How does an antibody grip a surface where charged side chains, small hydrophobic patches and exposed backbone lie side by side? Covering a polar group costs it its water, so the binder must offer something in exchange. The site posing this problem spans helix, strands and loops of a DUF3225 domain-containing protein from Micromonosporaceae.

Target sequence: MEIDRADVVAEVTTAFAGYEQALVDGDAERICGYFWDSDRTVRFGLADHQYGLEEQRKWRAAQPPLPPGRRLVDPVITTFGLDLAVVTTRFGYVGTAATGRQTQTWVRLPVGWRIVTAHVSEPLPAAPEV

Starting antibody Fv: VH: EVQLVESGAEVKKPGSSVKVSCKASGYTFTDHEIHWVRQAPGQGLEWMGGISPRRGKTYYAQKFQGRVTITADESTSTAYMELSSLRSEDTAVYYCARDLGLDLDDEEVWGQGTTVTVSS VL: QSALTQPASVSGSLGQSVTISCTGTSSNLGKKNPASWYQQHPGKAPNLMIYETTRMSGVSNRFSGSKSGNTASLTISGLQAEDEADYYCSSYLVLNREVFGGGTKLTVL

A model of the two together, with the target as the first chain:
């Protein structure tokens, strides 16, 4: 199994860029189009979770737009063979204190690269110094 | 204080390569990307590419793909940009810049610039 | 050719206001990606002034940025002599890519 084969990394980079653009645009249908269309797809959000893509579709349709100024820091794409990738990045929004991390598992399906599992977390505030 | 200090001016012949260094201080090196922007005499700004120092993820403008290599050394907090197959059109000031991080310091910091002159 | 189009120059008198335009396409400024504004004095490195609608630390409230459709705008009110500089817009694309406009020289009369 070849790790980080250049052409596979390039394919996943393109798919991830498309997902991030859909997210920035607030395009719920395009966002969901990057997820595996299955009742086995899982997303854990910061304050929510969805089991299956249909729960995610309903959730995203009800969400307000993201704040402007989204930035990614230290995005990492790792591929395993031809059909599996893990993408991690930190993210935030200029002008807010909100920061987070996301992890996504991508799989090459017959219809293209799709997110099969996603997790978003936020670091807890630092304790006051003693 | 956050600082980016670039290497000194270079005079190069066509066909050679140049490697410019960018020494960072005053922050955690892996928390920010370093980007490279050049400016030819009397011209505007041109983004060349950048690097996320953690695991060395790089981004390149299509114009420079294949001629530019951007690297970083975490142990010395230094980023590098190497441009190969130099031509007279590559005569420019080369800047490194630390991007805005996620910790909301709201500051993008630029190096002083490195003048590269390509002449026969 | 620059993907973002700015006028080559603008001018204004001390104490007046000027607006510098930056026109892109539906693929860059027409998206919700951040637009930014830089100031560059002669012989100096560029300085990020505005990221989206947020002024950077230490930037006077005389500088304001806005974006509508495919166009970003920088407005400088109460012009001062030190505002004479070159101004660049940029669009910060996903995966940490950036494109610059061609630049606008501001002359303060």
């Amino acid at each position: 199994m070849e790790i980080d084969r250049a052409d596979v990394v390039a394919e996943v980079t393109t798919a991830f860029a498309g997902y991030e653009q859909a997210l920035v645009d607030g395009d719920a249908e395009r966002i969901c189009g990057y997820f595996w269309d299955s009742d086995r797809t899982v997303r854990f959000g910061l304050a929510d979770h969805q089991y299956g893509l249909e729960e995610q579709r309903k959730w995203r349709a009800a969400q307000p737009p993201l704040p402007p100024g989204r930035r990614l820091v230290d995005p990492v794409i790792t591929t395993f063979g031809l059909d599996l990738a893990v993408v991690t990045t930190r993210f935030g929004y200029v002008g807010t204190a909100a920061t987070g991390r996301q992890t996504q598992t991508w799989v090459r399906l017959p219809v293209g690269w799709r997110i099969v599992t996603a997790h978003v977390s936020e670091p807890l505030p630092a304790a006051p110094e003693v | 204080e956050v600082q980016l200090v670039e290497s000194g001016a270079e005079v190069k012949k066509p066909g050679s390569s140049v490697k410019v260094s960018c020494k960072a201080s005053g922050y955690t090196f892996t928390d920010h990307e370093i980007h490279w922007v050049r400016q030819a005499p009397g011209q505007g700004l041109e983004w060349m590419g950048g690097i996320s120092p953690r695991r060395g993820k790089t981004y390149y403008a299509q114009k420079f793909q294949g001629r530019v290599t951007i690297t970083a050394d975490e142990s010395t907090s230094t980023a590098y940009m190497e441009l190969s197959s130099l031509r007279s059109e590559d005569t420019a000031v080369y800047y490194c810049a630390r991007d805005l991080g996620l910790d909301l310091d709201d500051e993008e910091v630029w190096g002083q610039g490195t003048t590269v002159t390509v002449s026969s | 050719q620059s993907a973002l189009t700015q006028p080559a120059s603008v001018s204004g008198s001390l104490g007046q206001s000027v607006t510098i335009s930056c026109t892109g396409t539906s693929s860059n400024l027409g998206k919700k990606n951040p637009a930014s504004w830089y100031q560059q004095h002669p012989g100096k490195a560029p300085n990020l002034m505005i990221y989206e609608t947020t002024r950077m630390s230490g930037v006077s409230n005389r500088f304001s940025g806005s974006k509508s459709g495919n166009t970003a705008s920088l407005t400088i009110s109460g012009l001062q002599a030190e505002d004479e500089a070159d101004y660049y817009c940029s669009s910060y694309l996903v995966l940490n890519r950036e494109v610059f406009g061609g630049g606008t020289k501001l002359t303060v009369l």

Structures and outcomes alike are computed, not measured, and reflect how a structure prediction model rates each interface. Binder residues are marked heavy or light, and all others are the target's. Numbering is sequential along each chain, not by an antibody scheme. Each candidate is built on and compared with the reference, the best design so far.

## Candidate 1

Say we change heavy Leu100 to Gln and light Asn33 to Gly. Gain, loss, or no real change in binding?

Prediction: A large loss. In the reference, heavy Leu100 rests against Arg71 and makes a backbone hydrogen bond with it, while light Asn33 hydrogen-bonds to Gln21. The candidate cannot be placed reliably, and neither replacement can be singled out.

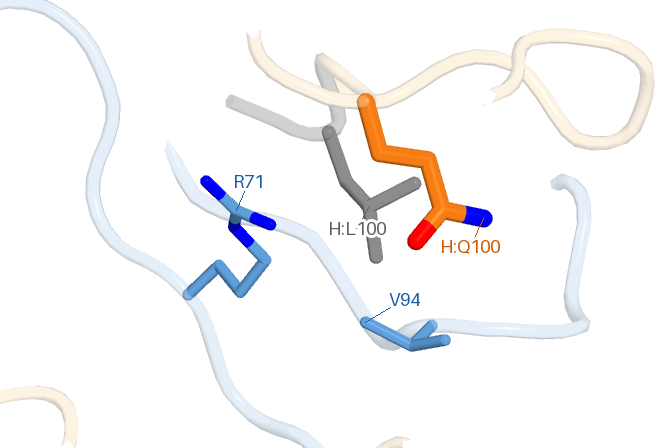
Heavy Leu100 to Gln near Arg71 and Val94, with the old side chain gray, the new one orange and target residues blue. Here and below, any dashes link polar atoms that lie close in one sampled model; a bond that most other predictions lack is treated as absent in the text.

## Candidate 2

Is heavy Ser52 to Lys harmful or helpful?

Prediction: Very harmful, apparently. This CDR-H2 serine hydrogen-bonds to Asp74. Lysine would complement that acid's charge, yet no dependable pose emerges, perhaps because it is too long for the space.

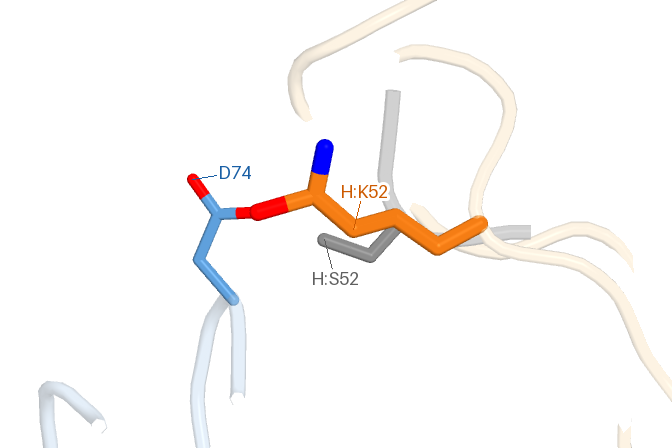
Heavy Ser52 to Lys beside Asp74.

## Candidate 3

Pick the word for binding with light Asn33 to Ala: stronger or weaker?

Prediction: Weaker. Alanine lacks the amide with which this CDR-L1 residue can hydrogen-bond to Gln21. That may explain the decline, though the new pose is uncertain.

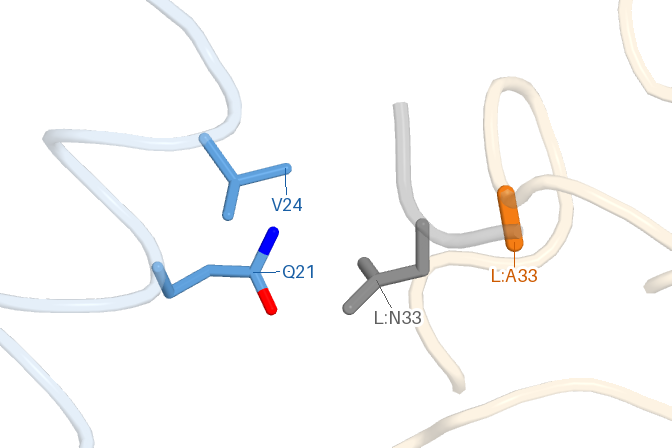
Light Asn33 to Ala, laid onto the reference pose near Gln21 and Val24.

## Candidate 4

Say we combine heavy Leu102 to Arg with light Lys31 to Arg. Gain, loss, or no real change?

Prediction: No real change. In CDR-H3, heavy 102 trades packing against Val73, Phe91 and Gly92 for a backbone hydrogen bond to the like-charged Arg90, which also gains a salt bridge with heavy Asp103. Light 31 keeps its salt bridge to Asp25. Gains and losses may cancel, and the reference stays.

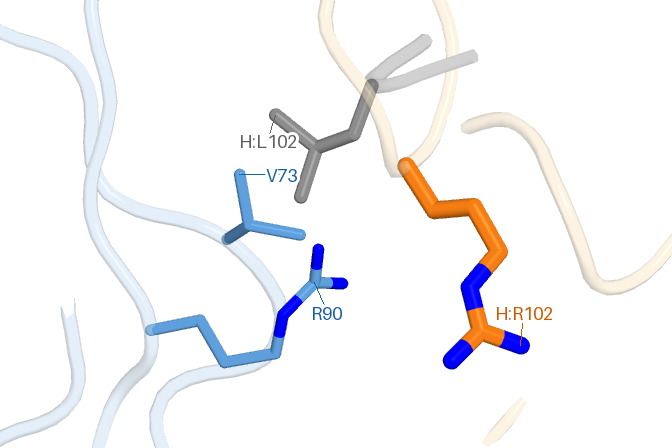
Heavy Leu102 to Arg near Val73 and Arg90, with the old binder laid onto the new pose.

## Candidate 5

Does heavy Arg54 to Phe harm or help?

Prediction: Neither, apparently. The salt bridge to Asp74 disappears, but the ring still lies against that residue, suggesting that this charge pair adds little. The replacement is not kept.

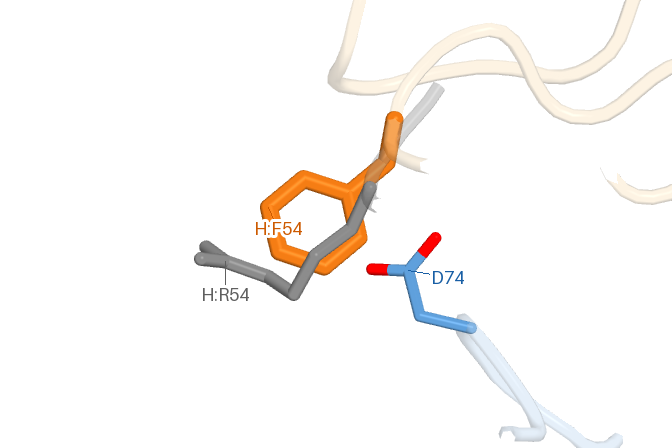
Heavy Arg54 to Phe beside Asp74.

## Candidate 6

Stronger or weaker with light Met56 to Trp?

Prediction: Neither; about equal. This CDR-L2 methionine only grazes target Val94, whereas tryptophan settles against it. The added contact seems to count for little and is not carried forward.

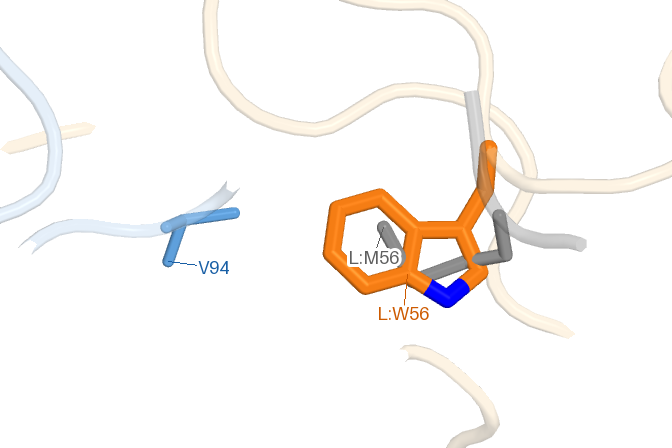
Light Met56 to Trp beside target Val94.

## Candidate 7

Suppose we change light Asn96 to Ile. Gain, loss, or no real change?

Prediction: A large loss. The CDR-L3 asparagine merely brushes Leu72 and Pro75, yet isoleucine leaves the binder without a reliable pose. Such faint contacts do not explain the size of the drop.

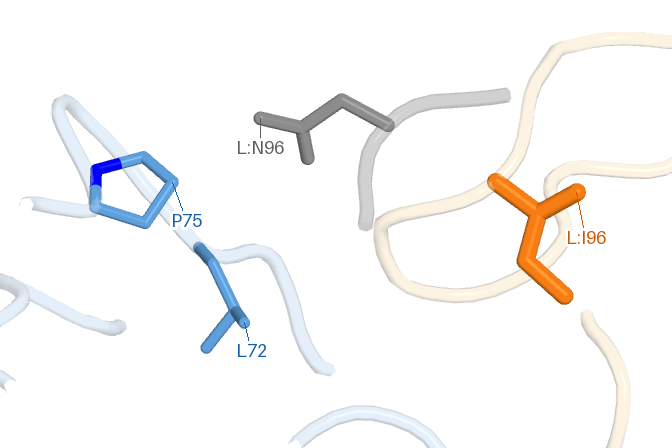
Light Asn96 to Ile, laid onto the reference pose near Leu72 and Pro75.

## Candidate 8

Is light Asn96 to Leu harmful or helpful?

Prediction: Harmful, apparently. Leucine is closer in shape to asparagine than isoleucine is, but the pose is again uncertain. The spot beside Leu72 and Pro75 may need a polar group.

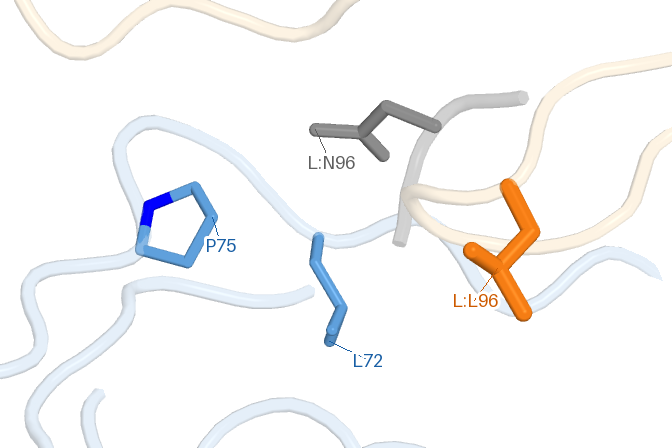
Light Asn96 to Leu, laid onto the reference pose near Leu72 and Pro75.

## Candidate 9

Stronger or weaker with light Lys31 to His and light Val94 to Lys?

Prediction: Much weaker. In the reference, light Lys31 pairs with Asp25, and light Val94 sits against the helix at Ala17, Glu20 and Gln21. Mostly neutral histidine could weaken the pairing, and lysine could crowd the helix, but there is no trustworthy pose to check.

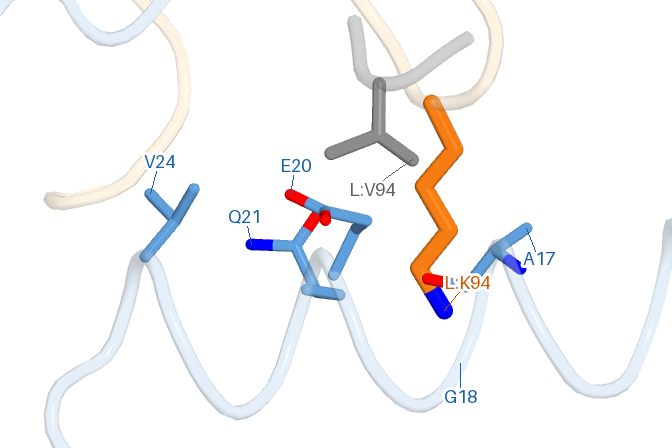
Light Val94 to Lys, laid onto the reference pose near Ala17, Glu20, Gln21 and Val24.

## Candidate 10

Say we engineer light Glu98 to Tyr. Gain, loss, or no real change?

Prediction: A large gain. The CDR-L3 glutamate has no lasting target contact, while tyrosine hydrogen-bonds to Arg71, plausibly thanks to its longer reach. Heavy Tyr59 also meets Pro75, although heavy Ser52 loses its bond to Asp74 and heavy Asp99 its salt bridge to Arg71. This candidate becomes the reference.

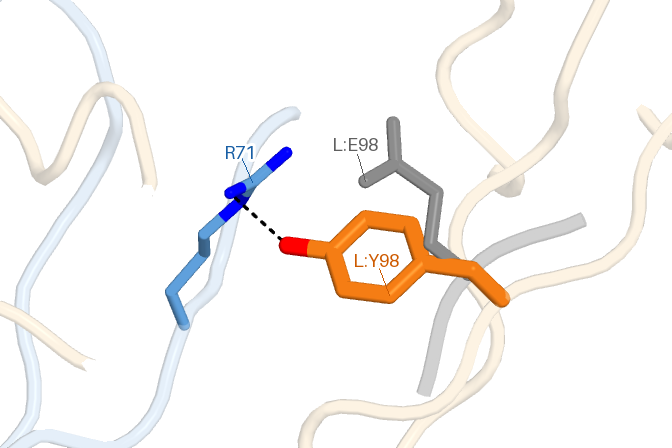
Light Glu98 to Tyr beside Arg71.

## Candidate 11

Is heavy Ser52 to Thr, together with light Met56 to Ala, harmful or helpful?

Prediction: Harmful, apparently. Heavy 52 only skims Asp74 either way, and light 56 has no consistent contact before or after. Elsewhere, heavy Tyr59 leaves Pro75, light Val94 leaves Val24, and light Asn96 loses a hydrogen bond to the Leu72 backbone. The cost may be indirect and could stem from either replacement.

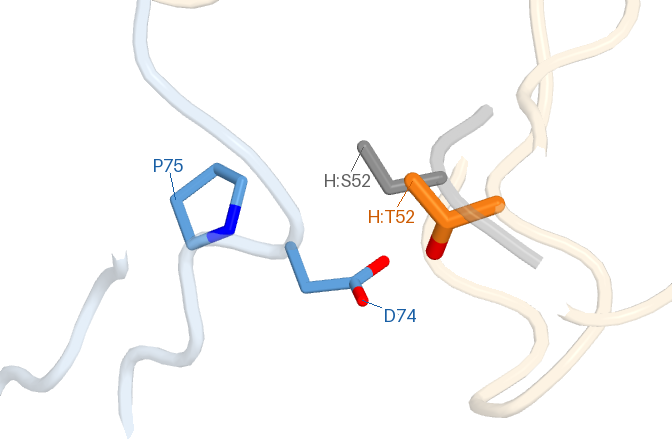
Heavy Ser52 to Thr near Asp74 and Pro75.

## Candidate 12

Pick the word for light Asn96 to Phe: stronger or weaker?

Prediction: Much weaker. In this reference the asparagine hydrogen-bonds to the Leu72 backbone, which a phenyl ring cannot do, and no convincing pose results. Three hydrophobic replacements faring badly suggest that the amide matters.

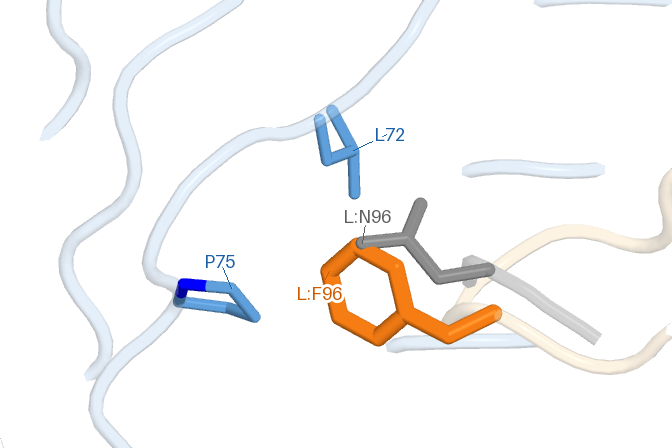
Light Asn96 to Phe near Leu72 and Pro75.

## Candidate 13

Say we pair heavy Thr30 to Ser with heavy Arg54 to Asn. Gain, loss, or no real change?

Prediction: A loss. Heavy 30 gives up a glancing contact with Asp74, and heavy 54 swaps its salt bridge to that acid for a hydrogen bond. Since phenylalanine is tolerated at heavy 54, lost charge alone is a doubtful explanation.

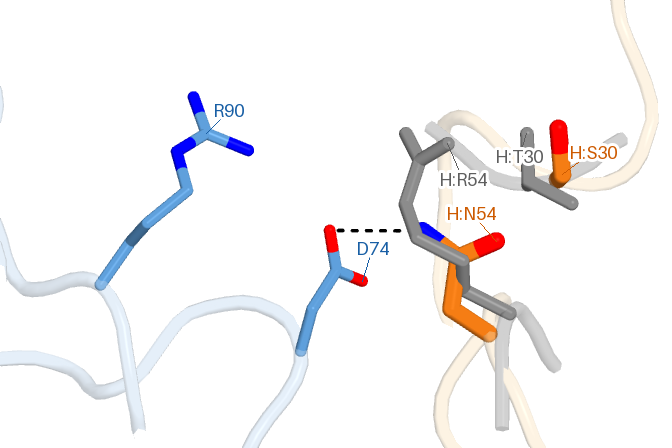
Heavy Arg54 to Asn and heavy Thr30 to Ser, with Asp74 and Arg90.

## Candidate 14

Does heavy Lys57 to Phe harm or help?

Prediction: It helps greatly, apparently. This CDR-H2 lysine lies against Pro75, whereas phenylalanine covers both Pro75 and Ile77, a nonpolar patch that probably suits a ring better than a charged chain. Heavy Ser52 regains its bond to Asp74, and light Pro34 and light Tyr92 meet Gly69, while heavy Tyr59 leaves Pro75. This becomes the reference.

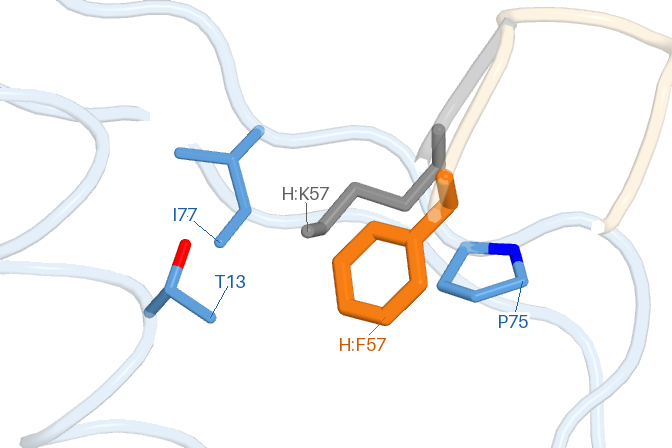
Heavy Lys57 to Phe near Thr13, Pro75 and Ile77.

## Candidate 15

Stronger or weaker with heavy Leu104 to Lys?

Prediction: Much weaker. Leucine nestles against target Val94 and Gly95, but lysine hardly reaches Thr96. The pose shifts, and heavy Leu102 loses its backbone hydrogen bond with Gly95. Nonpolar packing here seems to hold CDR-H3 against the target loop.

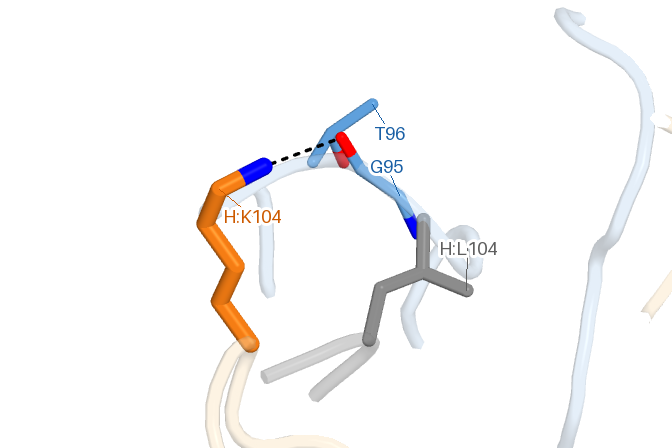
Heavy Leu104 to Lys near Gly95 and Thr96, with the old binder laid onto the new pose.

## Candidate 16

Suppose we change heavy Leu102 to Trp. Gain, loss, or no real change?

Prediction: A large loss. Tryptophan retains the contacts with Arg71, Gly92, Tyr93 and Gly95, but exchanges target Val94 for Val73. Light Lys32 also loses a salt bridge to Asp25. The ring may disturb how the binder sits, though the contacts explain this only partly.

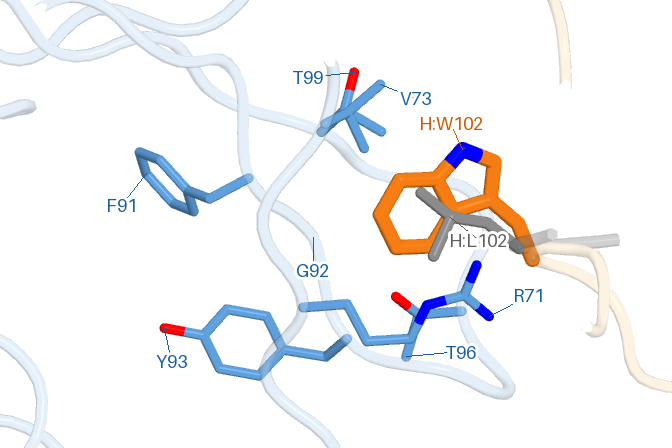
Heavy Leu102 to Trp among Arg71, Val73, Phe91, Gly92 and Tyr93.

## Candidate 17

Is heavy Arg54 to Lys, together with heavy Arg55 to Thr, harmful or helpful?

Prediction: Helpful, apparently. Heavy 54 stays against Asp74, losing both its salt bridge and its closeness to the like-charged Arg90. Heavy 55 keeps Val76, adds Asp74 and hydrogen-bonds to the Pro75 backbone. Reduced repulsion or the new bond could be responsible, and both replacements are kept.

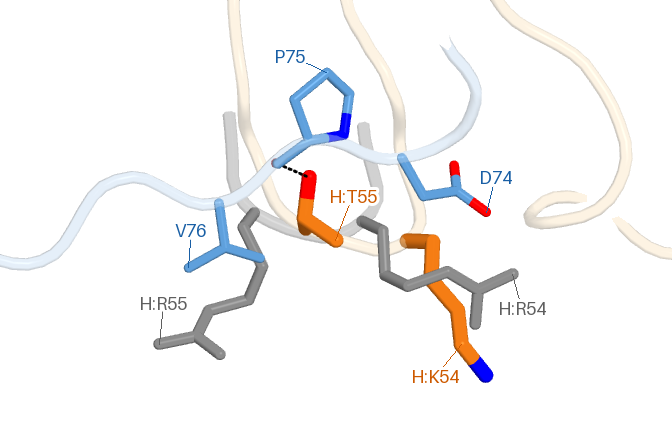
Heavy Arg55 to Thr and heavy Arg54 to Lys near Asp74, Pro75 and Val76.

## What does this target want from a binder?

Candidate 17 is the best overall, predicted to bind far better than the start. It carries light Glu98 to Tyr, heavy Lys57 to Phe, heavy Arg54 to Lys and heavy Arg55 to Thr.

Final sequence: VH: EVQLVESGAEVKKPGSSVKVSCKASGYTFTDHEIHWVRQAPGQGLEWMGGISPKTGFTYYAQKFQGRVTITADESTSTAYMELSSLRSEDTAVYYCARDLGLDLDDEEVWGQGTTVTVSS VL: QSALTQPASVSGSLGQSVTISCTGTSSNLGKKNPASWYQQHPGKAPNLMIYETTRMSGVSNRFSGSKSGNTASLTISGLQAEDEADYYCSSYLVLNRYVFGGGTKLTVL

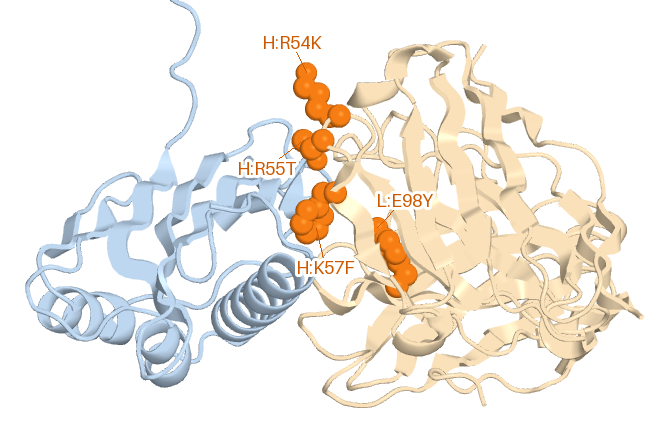
The final complex, with the target pale blue, the binder pale orange and side chains that differ from the start as orange spheres.

The predictions favor nonpolar side chains on three patches: an aromatic ring at heavy 57 over Pro75 and Ile77, leucines at heavy 102 and 104 along the target's Gly92 to Gly95 stretch, and light Val94 and light Leu95 against the helix.

They also favor well-placed polar partners: light Tyr98 for Arg71, a small heavy Ser52 for Asp74, and light Lys32 for Asp25. Light Tyr92, light Asn96 and heavy Thr55 bond to the target's backbone, though the threonine is tested only alongside heavy Lys54.

The predictions argue against hydrophobic residues at light 96, lysine at heavy 52 or 104, tryptophan at heavy 102, and removing the amide at light 33. A salt bridge from heavy 54 appears dispensable, so around Asp74, fit and hydrogen bonding seem to matter more than opposite charge.